Biochemist: A tyrosine in a loop stands out at this site on bacterial small ribosomal subunit protein bS6, our target. The binder is an antibody Fv, numbered sequentially along each chain.

The target sequence is: MKKYEIMYILNANIDEETRKQVMERLHGFILANGDKIVEVNEKDWGLRDLAYEINFQSKGYYVVLTVEAENDLGVKEFERQCRIDTQNVLREMTVAL

The starting design is: VH: EVQLVESGGGLVQPGGSLRLSCAASGFTFTGDDSVWVRQAPGKGLEWVAFIDDFLGTIYYADTMKGRFTISRDNSKNTLYLQMNSLRAEDTAVYYCTRRSIFNAGKVVWGQGTLVTVSS VL: DIQMTQSPSSLSASVGDRVTITCSASSSVSSVYWYQQKPGKSPKPWIYRASNLFSGVPSRFSGSGSGTDFTLTISSLQPEDFATYYCQHWDSSPWTFGQGTKVEIK

The two are predicted to dock like this:
């Protein structure tokens, strides 16, 4: 069983309902591989200033996931999908724990 | 702990080429940005090139555009700067630096590698 | 392109002096970083996002400012503070640096 920490940043300009739908879809790629999302941390993160400007925006919506998986296939698909959804996803980073 | 080590500098004739390397150790993060910055002897800092680790978006300083190529090899955890058509004004110490969009307090610089362009 | 202009270009000061360095952007910026560089060494990250000290930076250093005008202040100059200080914006390409401010011992 491997453990991952995933940080990603969503476009601050999308409304709360759309953001929830985007998060559900993206997390679905991890869950579809049979992986566990142990924690979804928005409370300590959420809407905040970016470290530097991206696409003329100074804010983003930060989310941190803790994932447990037997392999990296679900995490890899999540990474790939984040890079396809460029309208909603500003950045993504995965760290193996 | 992340460390960055540049290599590949040296003496080269005008019009020549060099390839600089920047090896990272400690770990590799997706989403971080990689940057080349240079400093001519006795002068200030000048950014040269940028590549993000998310979509691979690249920017160059106008004076280097068309002559320099930034690239990464994730399998070797190494950043490169291919420099062609070198000129005397390209003489500088070249630094690689890495910054995190997720943590503004995490910025790493290498020690630099000297490029001298002289007849 | 955003130009970063530092003032002064150099200064001489005594140990214990209060030192203020300014950095002016040609248009409004949201993020300014400061670096300390000693001769023969690579730049060290010093202050991020105008006012936050990097780990290990002494509390006698502070940063402030917004928009186009930013400052780095040393409340009581120490011998190890003699260096060149650079500011940099990180809004959009090109991510330009100021020309540097050299702080020398009087």
């Amino acid at each position: 069983m491997k453990k991952y920490e995933i940080m990603y940043i969503l476009n601050a300009n999308i409304d709360e309902e759309t953001r929830k739908q985007v998060m559900e879809r993206l997390h679905g790629f991890i869950l579809a591989n049979g992986d566990k999302i142990v924690e979804v941390n928005e409370k300590d993160w959420g809407l905040r200033d970016l470290a530097y400007e991206i696409n003329f925006q100074s804010k983003g919506y930060y989310v941190v996931l803790t994932v447990e998986a037997e392999n990296d296939l679900g995490v890899k698909e999540f990474e790939r999908q984040c890079r396809i959804d460029t309208q909603n996803v500003l950045r993504e980073m995965t760290v193996a724990l | 702990e992340v460390q960055l080590v540049e290599s590949g500098g040296g003496l080269v004739q005008p019009g020549g080429s060099l390839r600089l390397s920047c090896a990272a150790s400690g770990f590799t993060f997706t989403g971080d940005d990689s940057v080349w910055v240079r400093q001519a002897p006795g002068k200030g800092l000048e950014w040269v090139a940028f590549i993000d680790d998310f979509l691979g978006t690249i920017y160059y300083a106008d004076t280097m555009k068309g002559r320099f190529t930034i690239s990464r090899d994730n399998s070797k955890n190494t950043l490169y700067l291919q420099m062609n058509s070198l000129r005397a004004e390209d003489t500088a110490v070249y630094y690689c630096t890495r910054r995190s969009i997720f943590n503004a307090g995490k910025v790493v610089w290498g020690q630099g590698t000297l490029v001298t362009v002289s007849s | 392109d955003i130009q970063m202009t530092q003032s002064p270009s150099s200064l001489s000061a005594s140990v214990g002096d209060r030192v203020t360095i300014t950095c002016s952007a040609s248009s409004s910026v949201s993020s300014v970083y400061w670096y300390q560089q000693k001769p023969g060494k690579s730049p060290k990250p010093w202050i991020y996002r105008a006012s936050n000290l990097f780990s290990g930076v002494p509390s006698r250093f502070s940063g402030s400012g917004s928009g186009t005008d930013f400052t780095l202040t040393i409340s009581s100059l120490q011998p190890e503070d003699f260096a060149t200080y650079y500011c940099q914006h990180w809004d959009s390409s090109p991510w330009t640096f100021g020309q540097g401010t050299k702080v020398e011992i009087k």

What are the outcomes based on?

Structural biologist: Nothing here is measured in a lab: the structures are computed, and each effect is judged by how a prediction model rates the interface. Each trial builds on the best design so far and is compared with it.

Biochemist: What does heavy-chain D33S/F102D do to the starting design?

Structural biologist: It underperforms badly in silico. Heavy-chain D33 in CDR-H1 hydrogen-bonds to that tyrosine, target Y52, while F102 in CDR-H3 lies against target residues including M7, I9, Y62 and M93. The variant has no reliable placement. A charge on that largely hydrophobic surface is probably costly, but either substitution could be responsible.

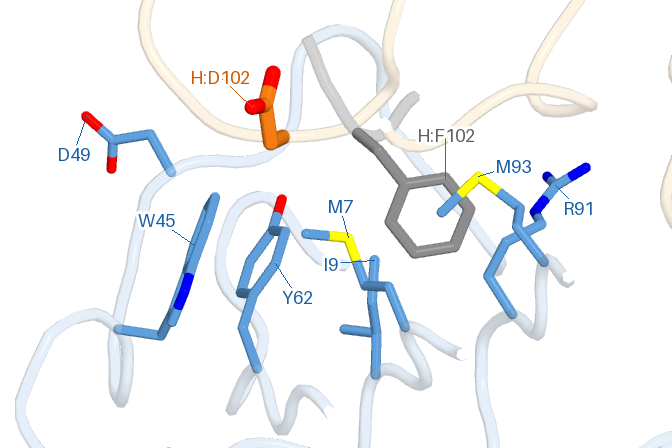
Heavy-chain F102D near target M7, I9, Y62 and M93, with the old side chain gray, the new one orange and target residues blue. Here and below, any dashes link polar atoms that lie close in one sampled model; the text counts only contacts that most of the models share.

Biochemist: And heavy-chain F29P with light-chain Y33R?

Structural biologist: That pair ranks lower. In CDR-H1, F29 touches target M93 and V95, whereas proline reaches only M93. In CDR-L1, Y33 hydrogen-bonds to the backbone of target A51, whereas arginine finds no lasting partner. Both positions give something up, so the blame cannot be assigned.

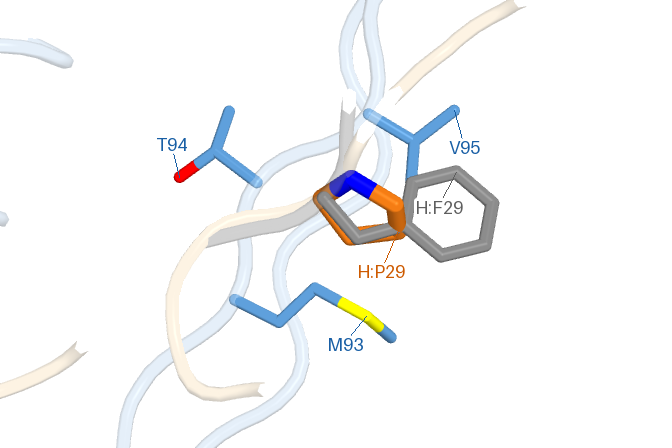
Heavy-chain F29P beside target M93, T94 and V95.

Biochemist: How does heavy-chain D52R fare?

Structural biologist: By the model, it is far less likely to bind. This CDR-H2 aspartate only grazes target R91, yet with arginine the complex becomes uncertain. I infer that a long, positive side chain is unwelcome beside the target's own arginine.

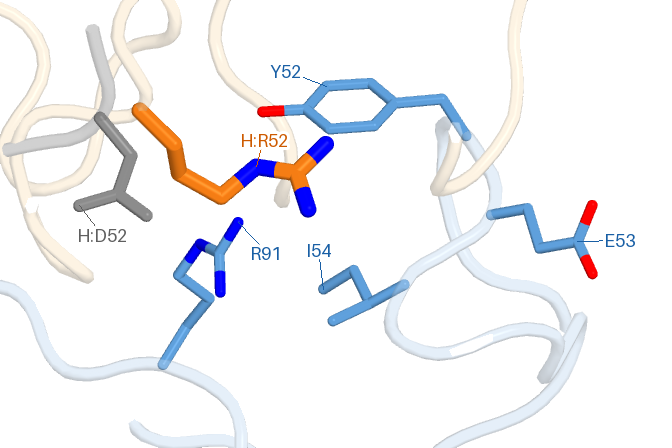
Heavy-chain D52R overlaid on the earlier pose, near target Y52 and R91.

Biochemist: What about heavy-chain F54L?

Structural biologist: It is predicted to be strongly deleterious. F54 in CDR-H2 nestles between the target's helical C82 and R83 and the stretch from V89 to E92, and forms a backbone hydrogen bond with R83. Leucine leaves the model unable to dock the Fv convincingly. It is hydrophobic too, but may lack the broad, flat face this spot suits.

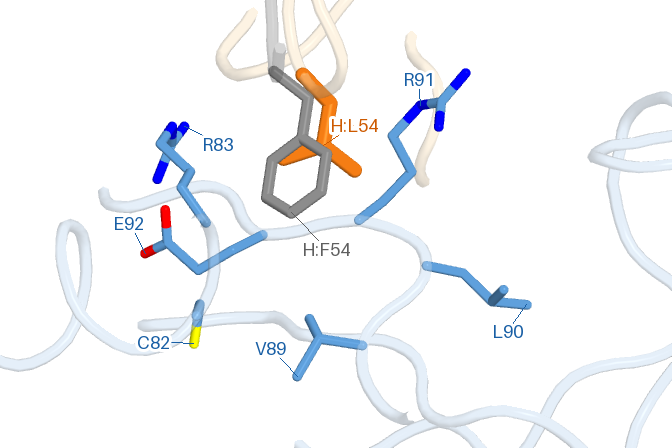
Heavy-chain F54L overlaid on the earlier pose, among target C82, R83 and V89 to E92.

Biochemist: What happens with heavy-chain I101F?

Structural biologist: It outperforms the starting design in silico and is carried forward. In CDR-H3, isoleucine contacts target I9, L50, Y52, I54 and R91. Phenylalanine keeps these and adds A51, though the backbone hydrogen bond to Y62 goes. Elsewhere, heavy-chain F50 meets target Y52, and heavy-chain G31 and D53 gain backbone hydrogen bonds with target R91 and R83, while heavy-chain A104 and light-chain Y33 release target A51. The larger ring plausibly fills this hydrophobic hollow better.

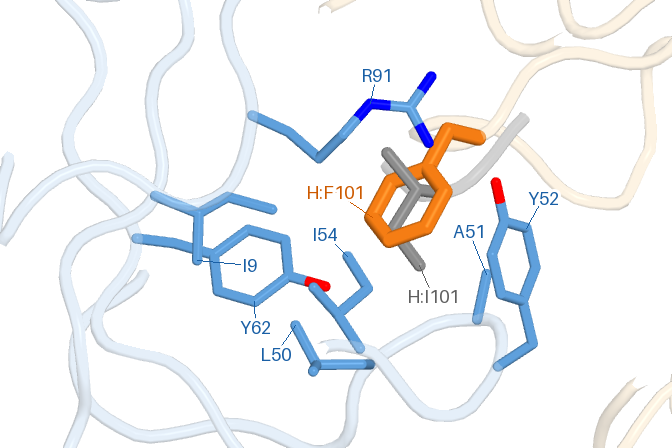
Heavy-chain I101F among target I9, L50, A51, Y52, I54 and R91.

Biochemist: And heavy-chain G31A/D53N?

Structural biologist: This ranks higher and becomes the best design so far. Alanine in CDR-H1 trades glycine's backbone hydrogen bond with target R91 for contact with M93. Asparagine in CDR-H2 keeps aspartate's backbone hydrogen bond with target R83. The salt bridge to target R91 passes from heavy-chain D33 to D52. A methyl group against methionine could help, as could thinning a cluster of acids, but the effects are not separated.

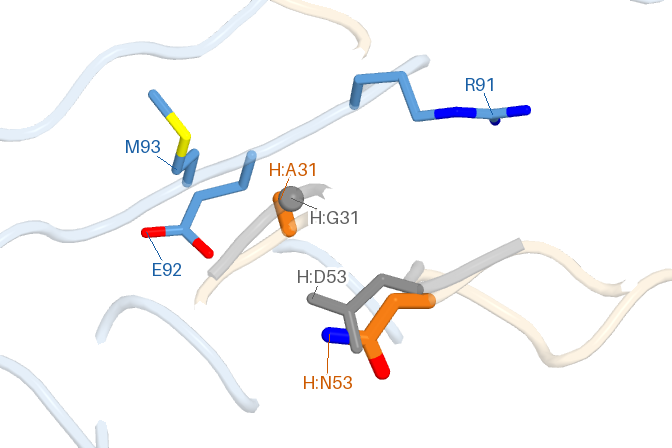
Heavy-chain G31A/D53N near target R91, E92 and M93.

Biochemist: What comes of heavy-chain D33I with light-chain W95M?

Structural biologist: They are expected to reduce affinity sharply. Heavy-chain D33 hydrogen-bonds to target Y52, and W95 in CDR-L3 leans on the same tyrosine. Isoleucine has no polar side chain and methionine no ring, and no trustworthy complex emerges. Either loss might suffice.

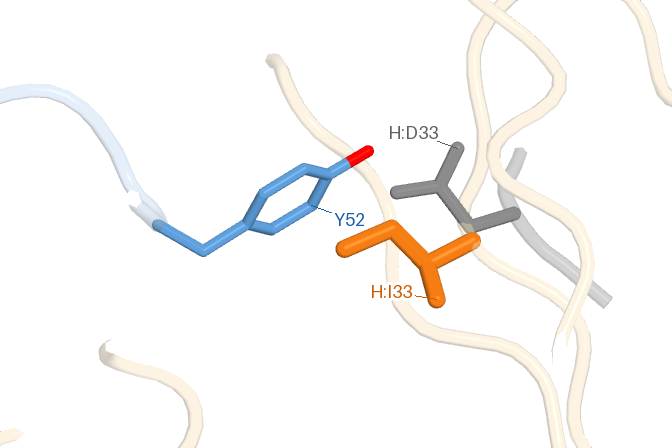
Heavy-chain D33I overlaid on the earlier pose, beside target Y52.

Biochemist: How about heavy-chain F54Y?

Structural biologist: It is predicted to be neutral, so phenylalanine stays. Tyrosine still lies against target R83, L90 and R91, picks up E92 and hydrogen-bonds to the backbone of C82. It gives up V89 and the backbone bond with R83, and a few other contacts loosen. The shared ring seems to preserve the fit, with gains and losses cancelling.

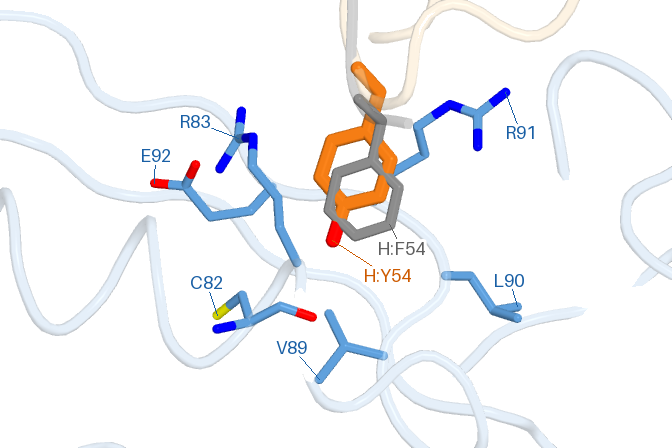
Heavy-chain F54Y among target C82, R83, L90, R91 and E92.

Biochemist: Where does heavy-chain F101L with light-chain R49K land?

Structural biologist: Far below the best design so far in the ranking. Leucine contacts the target much as isoleucine does, recovering the Y62 backbone bond but missing A51, and heavy-chain F50 leaves target Y52. In CDR-L2, arginine only skims target D49 to A51, while lysine touches A51 and hydrogen-bonds to the L50 backbone. The result fits a preference for a ring at heavy-chain 101, though the lysine may contribute.

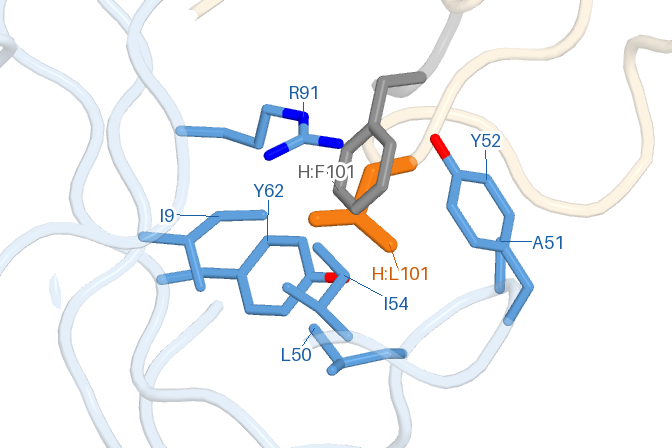
Heavy-chain F101L among target I9, L50, Y52, I54 and Y62.

Biochemist: What of heavy-chain A31G with light-chain D91W?

Structural biologist: The combination is less likely to bind, by the model. Glycine loses most of alanine's contact with target M93. Tryptophan in CDR-L3 keeps aspartate's main-chain hydrogen bond with target E53 and adds side-chain contact with E53 and S58. Heavy-chain N53 and L55 let go of target R83 and T86, respectively. The added bulk brings no net gain in this pairing, but I cannot say which substitution hurts.

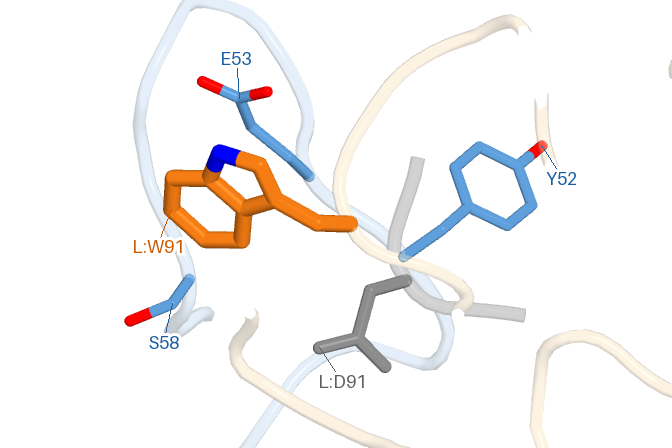
Light-chain D91W near target Y52, E53 and S58.

Biochemist: What does heavy-chain F54I give?

Structural biologist: A large drop in predicted affinity. Phenylalanine spans target R83 and the strand at L90 and R91, while the isoleucine variant cannot be placed with confidence. As with leucine, a branched aliphatic group appears a poor stand-in for a ring.

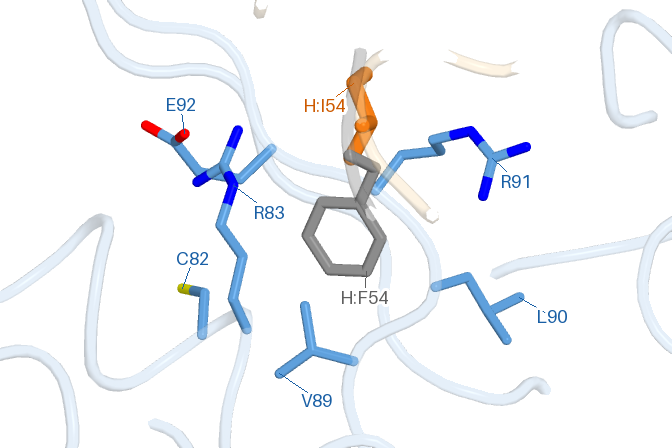
Heavy-chain F54I overlaid on the earlier pose, near target R83, L90 and R91.

Biochemist: And light-chain W95T?

Structural biologist: It ranks much lower. Tryptophan rests against target Y52, but threonine makes no consistent target contact. Heavy-chain F50 also loses that tyrosine, although heavy-chain R99 moves against it. The big indole probably helps hold together the wall around target Y52.

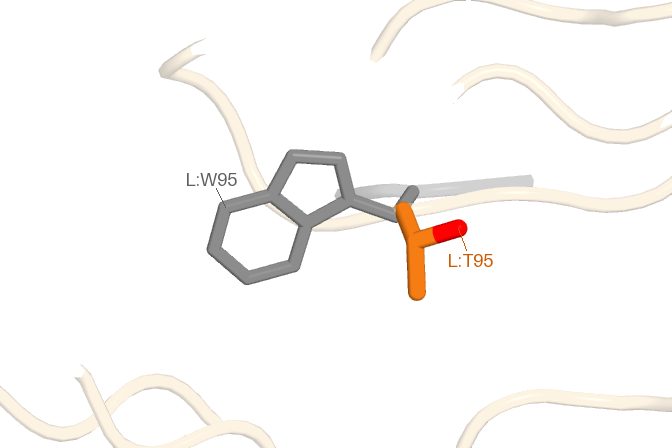
Light-chain W95T, with the old binder overlaid on the new pose and no target residue near enough to draw.

Biochemist: How does the model treat heavy-chain F102V?

Structural biologist: As strongly deleterious. Phenylalanine covers target M7 to I9, Y62 and R91 to M93, and with valine no dependable pose remains. Valine is presumably too short to bridge those strands. This substitution comes alone and adds no charge, so size and shape appear to matter here.

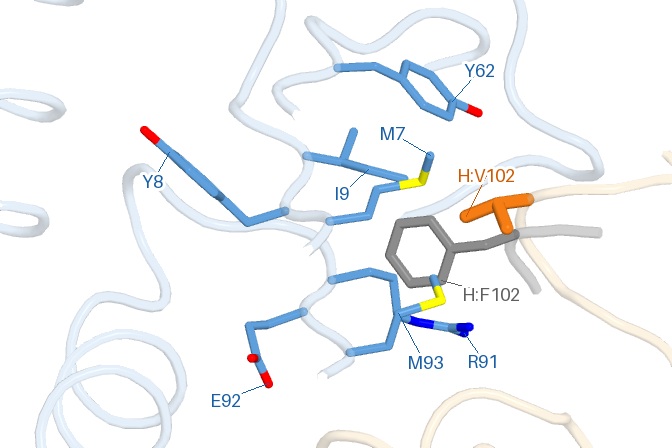
Heavy-chain F102V near target M7, I9, Y62 and M93.

Biochemist: What is the effect of light-chain S31R?

Structural biologist: It is expected to enhance affinity, and it joins the best design so far. Serine in CDR-L1 hardly reaches target A51. Arginine hydrogen-bonds to the backbones of target L50, A51 and S58 and lies against Y52. Its length and hydrogen-bond donors suit exposed loop carbonyls. That apparently outweighs heavy-chain N53 losing target R83, and heavy-chain F54 losing target C82 and V89.

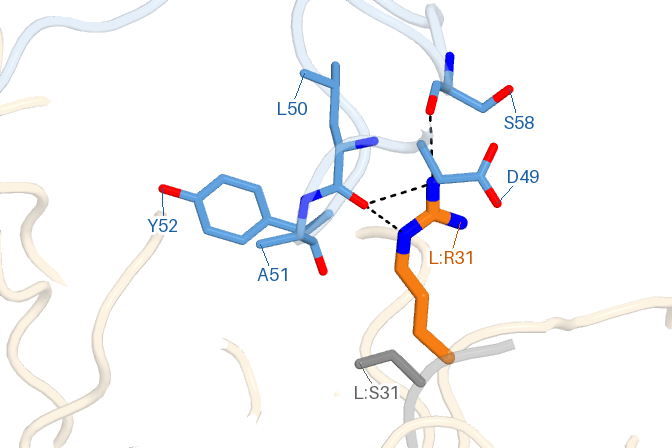
Light-chain S31R beside target L50, A51, Y52 and S58.

Biochemist: And heavy-chain F54I with light-chain R31F?

Structural biologist: In silico, that underperforms by a wide margin. Heavy-chain 54 loses the ring that sits against target R83 and R91, light-chain 31 loses the donors that bond to the target loop, and the predicted docking is unreliable. F54I is already very damaging alone, so this says little about R31F.

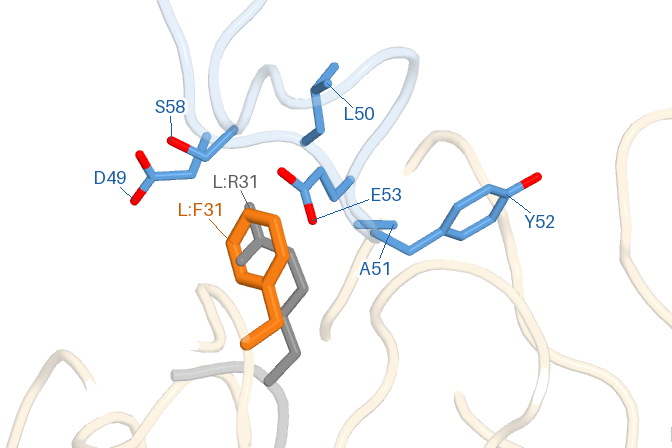
Light-chain R31F near target L50, A51, Y52 and S58.

Biochemist: What about heavy-chain F50Q?

Structural biologist: Binding becomes much less likely, by the model. F50 in CDR-H2 contacts only target Y52, yet glutamine leaves the whole arrangement in doubt. A flexible polar side chain probably cannot replace this part of the tyrosine's aromatic surroundings.

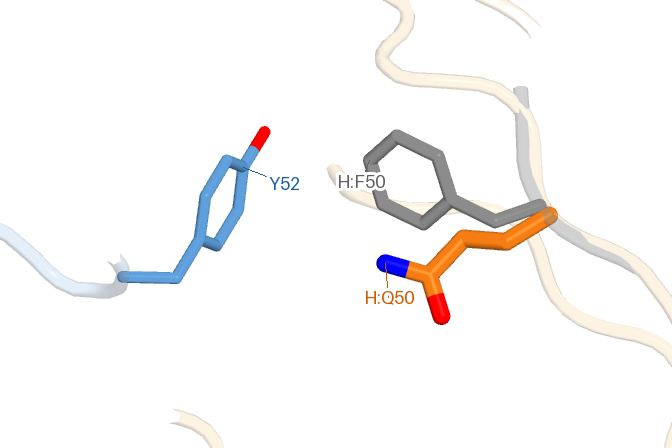
Heavy-chain F50Q overlaid on the earlier pose, beside target Y52.

Biochemist: How does light-chain W90R do?

Structural biologist: It ranks far lower. W90 in CDR-L3 presses against target Y52, whereas arginine merely brushes Y52 and A51. Heavy-chain F54 regains target C82, without rescuing the design. This position seems to need a broad ring more than length or charge.

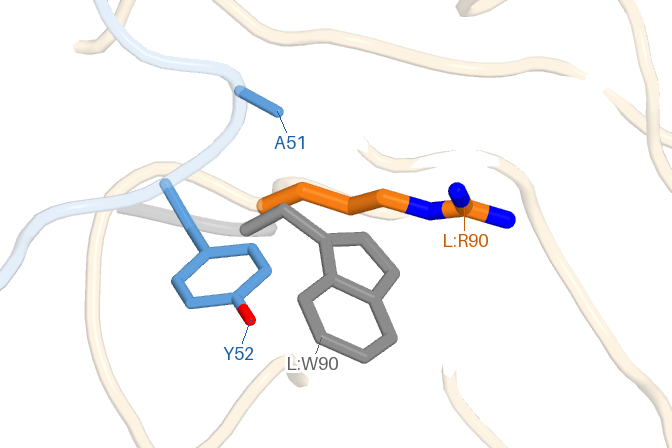
Light-chain W90R near target A51 and Y52.

Biochemist: And heavy-chain F54D?

Structural biologist: It is predicted to reduce affinity severely. Phenylalanine lies against target R83 and R91, so an acid might seem a natural partner, but aspartate yields no credible complex. Taken with leucine, isoleucine and tyrosine, this suggests that the site favors a flat ring over an opposite charge.

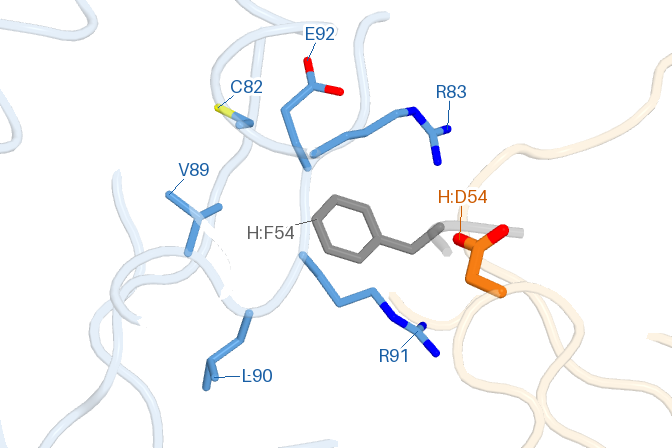
Heavy-chain F54D overlaid on the earlier pose, near target R83, L90 and R91.

Biochemist: Which design is best overall?

Structural biologist: The one carrying heavy-chain G31A/D53N/I101F and light-chain S31R. It ranks far higher than the starting design, and its predicted interface is confident.

Its sequence is: VH: EVQLVESGGGLVQPGGSLRLSCAASGFTFTADDSVWVRQAPGKGLEWVAFIDNFLGTIYYADTMKGRFTISRDNSKNTLYLQMNSLRAEDTAVYYCTRRSFFNAGKVVWGQGTLVTVSS VL: DIQMTQSPSSLSASVGDRVTITCSASSSVSRVYWYQQKPGKSPKPWIYRASNLFSGVPSRFSGSGSGTDFTLTISSLQPEDFATYYCQHWDSSPWTFGQGTKVEIK

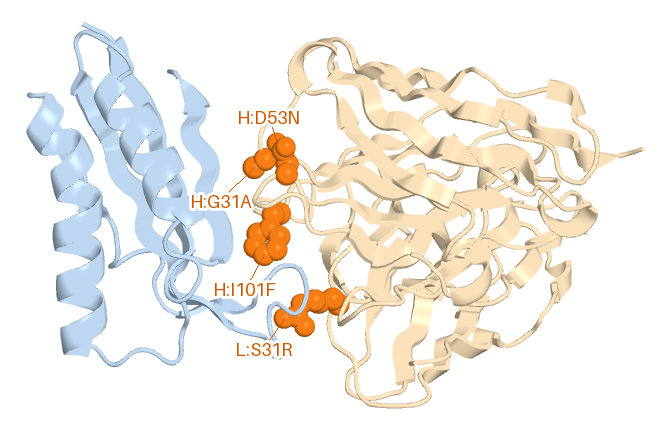
The whole final complex, with the target pale blue, the binder pale orange and side chains that differ from the start as orange spheres.

Biochemist: So what does this target want from a binder?

Structural biologist: The predictions favor an aromatic enclosure for target Y52, built from heavy-chain F50 and F101 and light-chain W90 and W95, with heavy-chain D33 supplying a hydrogen bond. They favor heavy-chain F102 across the hydrophobic strand surface at target M7, I9 and M93, and phenylalanine or tyrosine at heavy-chain 54 against target R83 and R91.

Around those rings, they favor an acid at heavy-chain 52 facing target R91, and an arginine at light-chain 31 reaching the target loop's backbone. Heavy-chain A31 and N53 are supported only as a pair. Avoid a positive charge at heavy-chain 52, and avoid swapping those interface rings for aliphatic, polar or charged side chains, even where a ring touches target Y52 alone.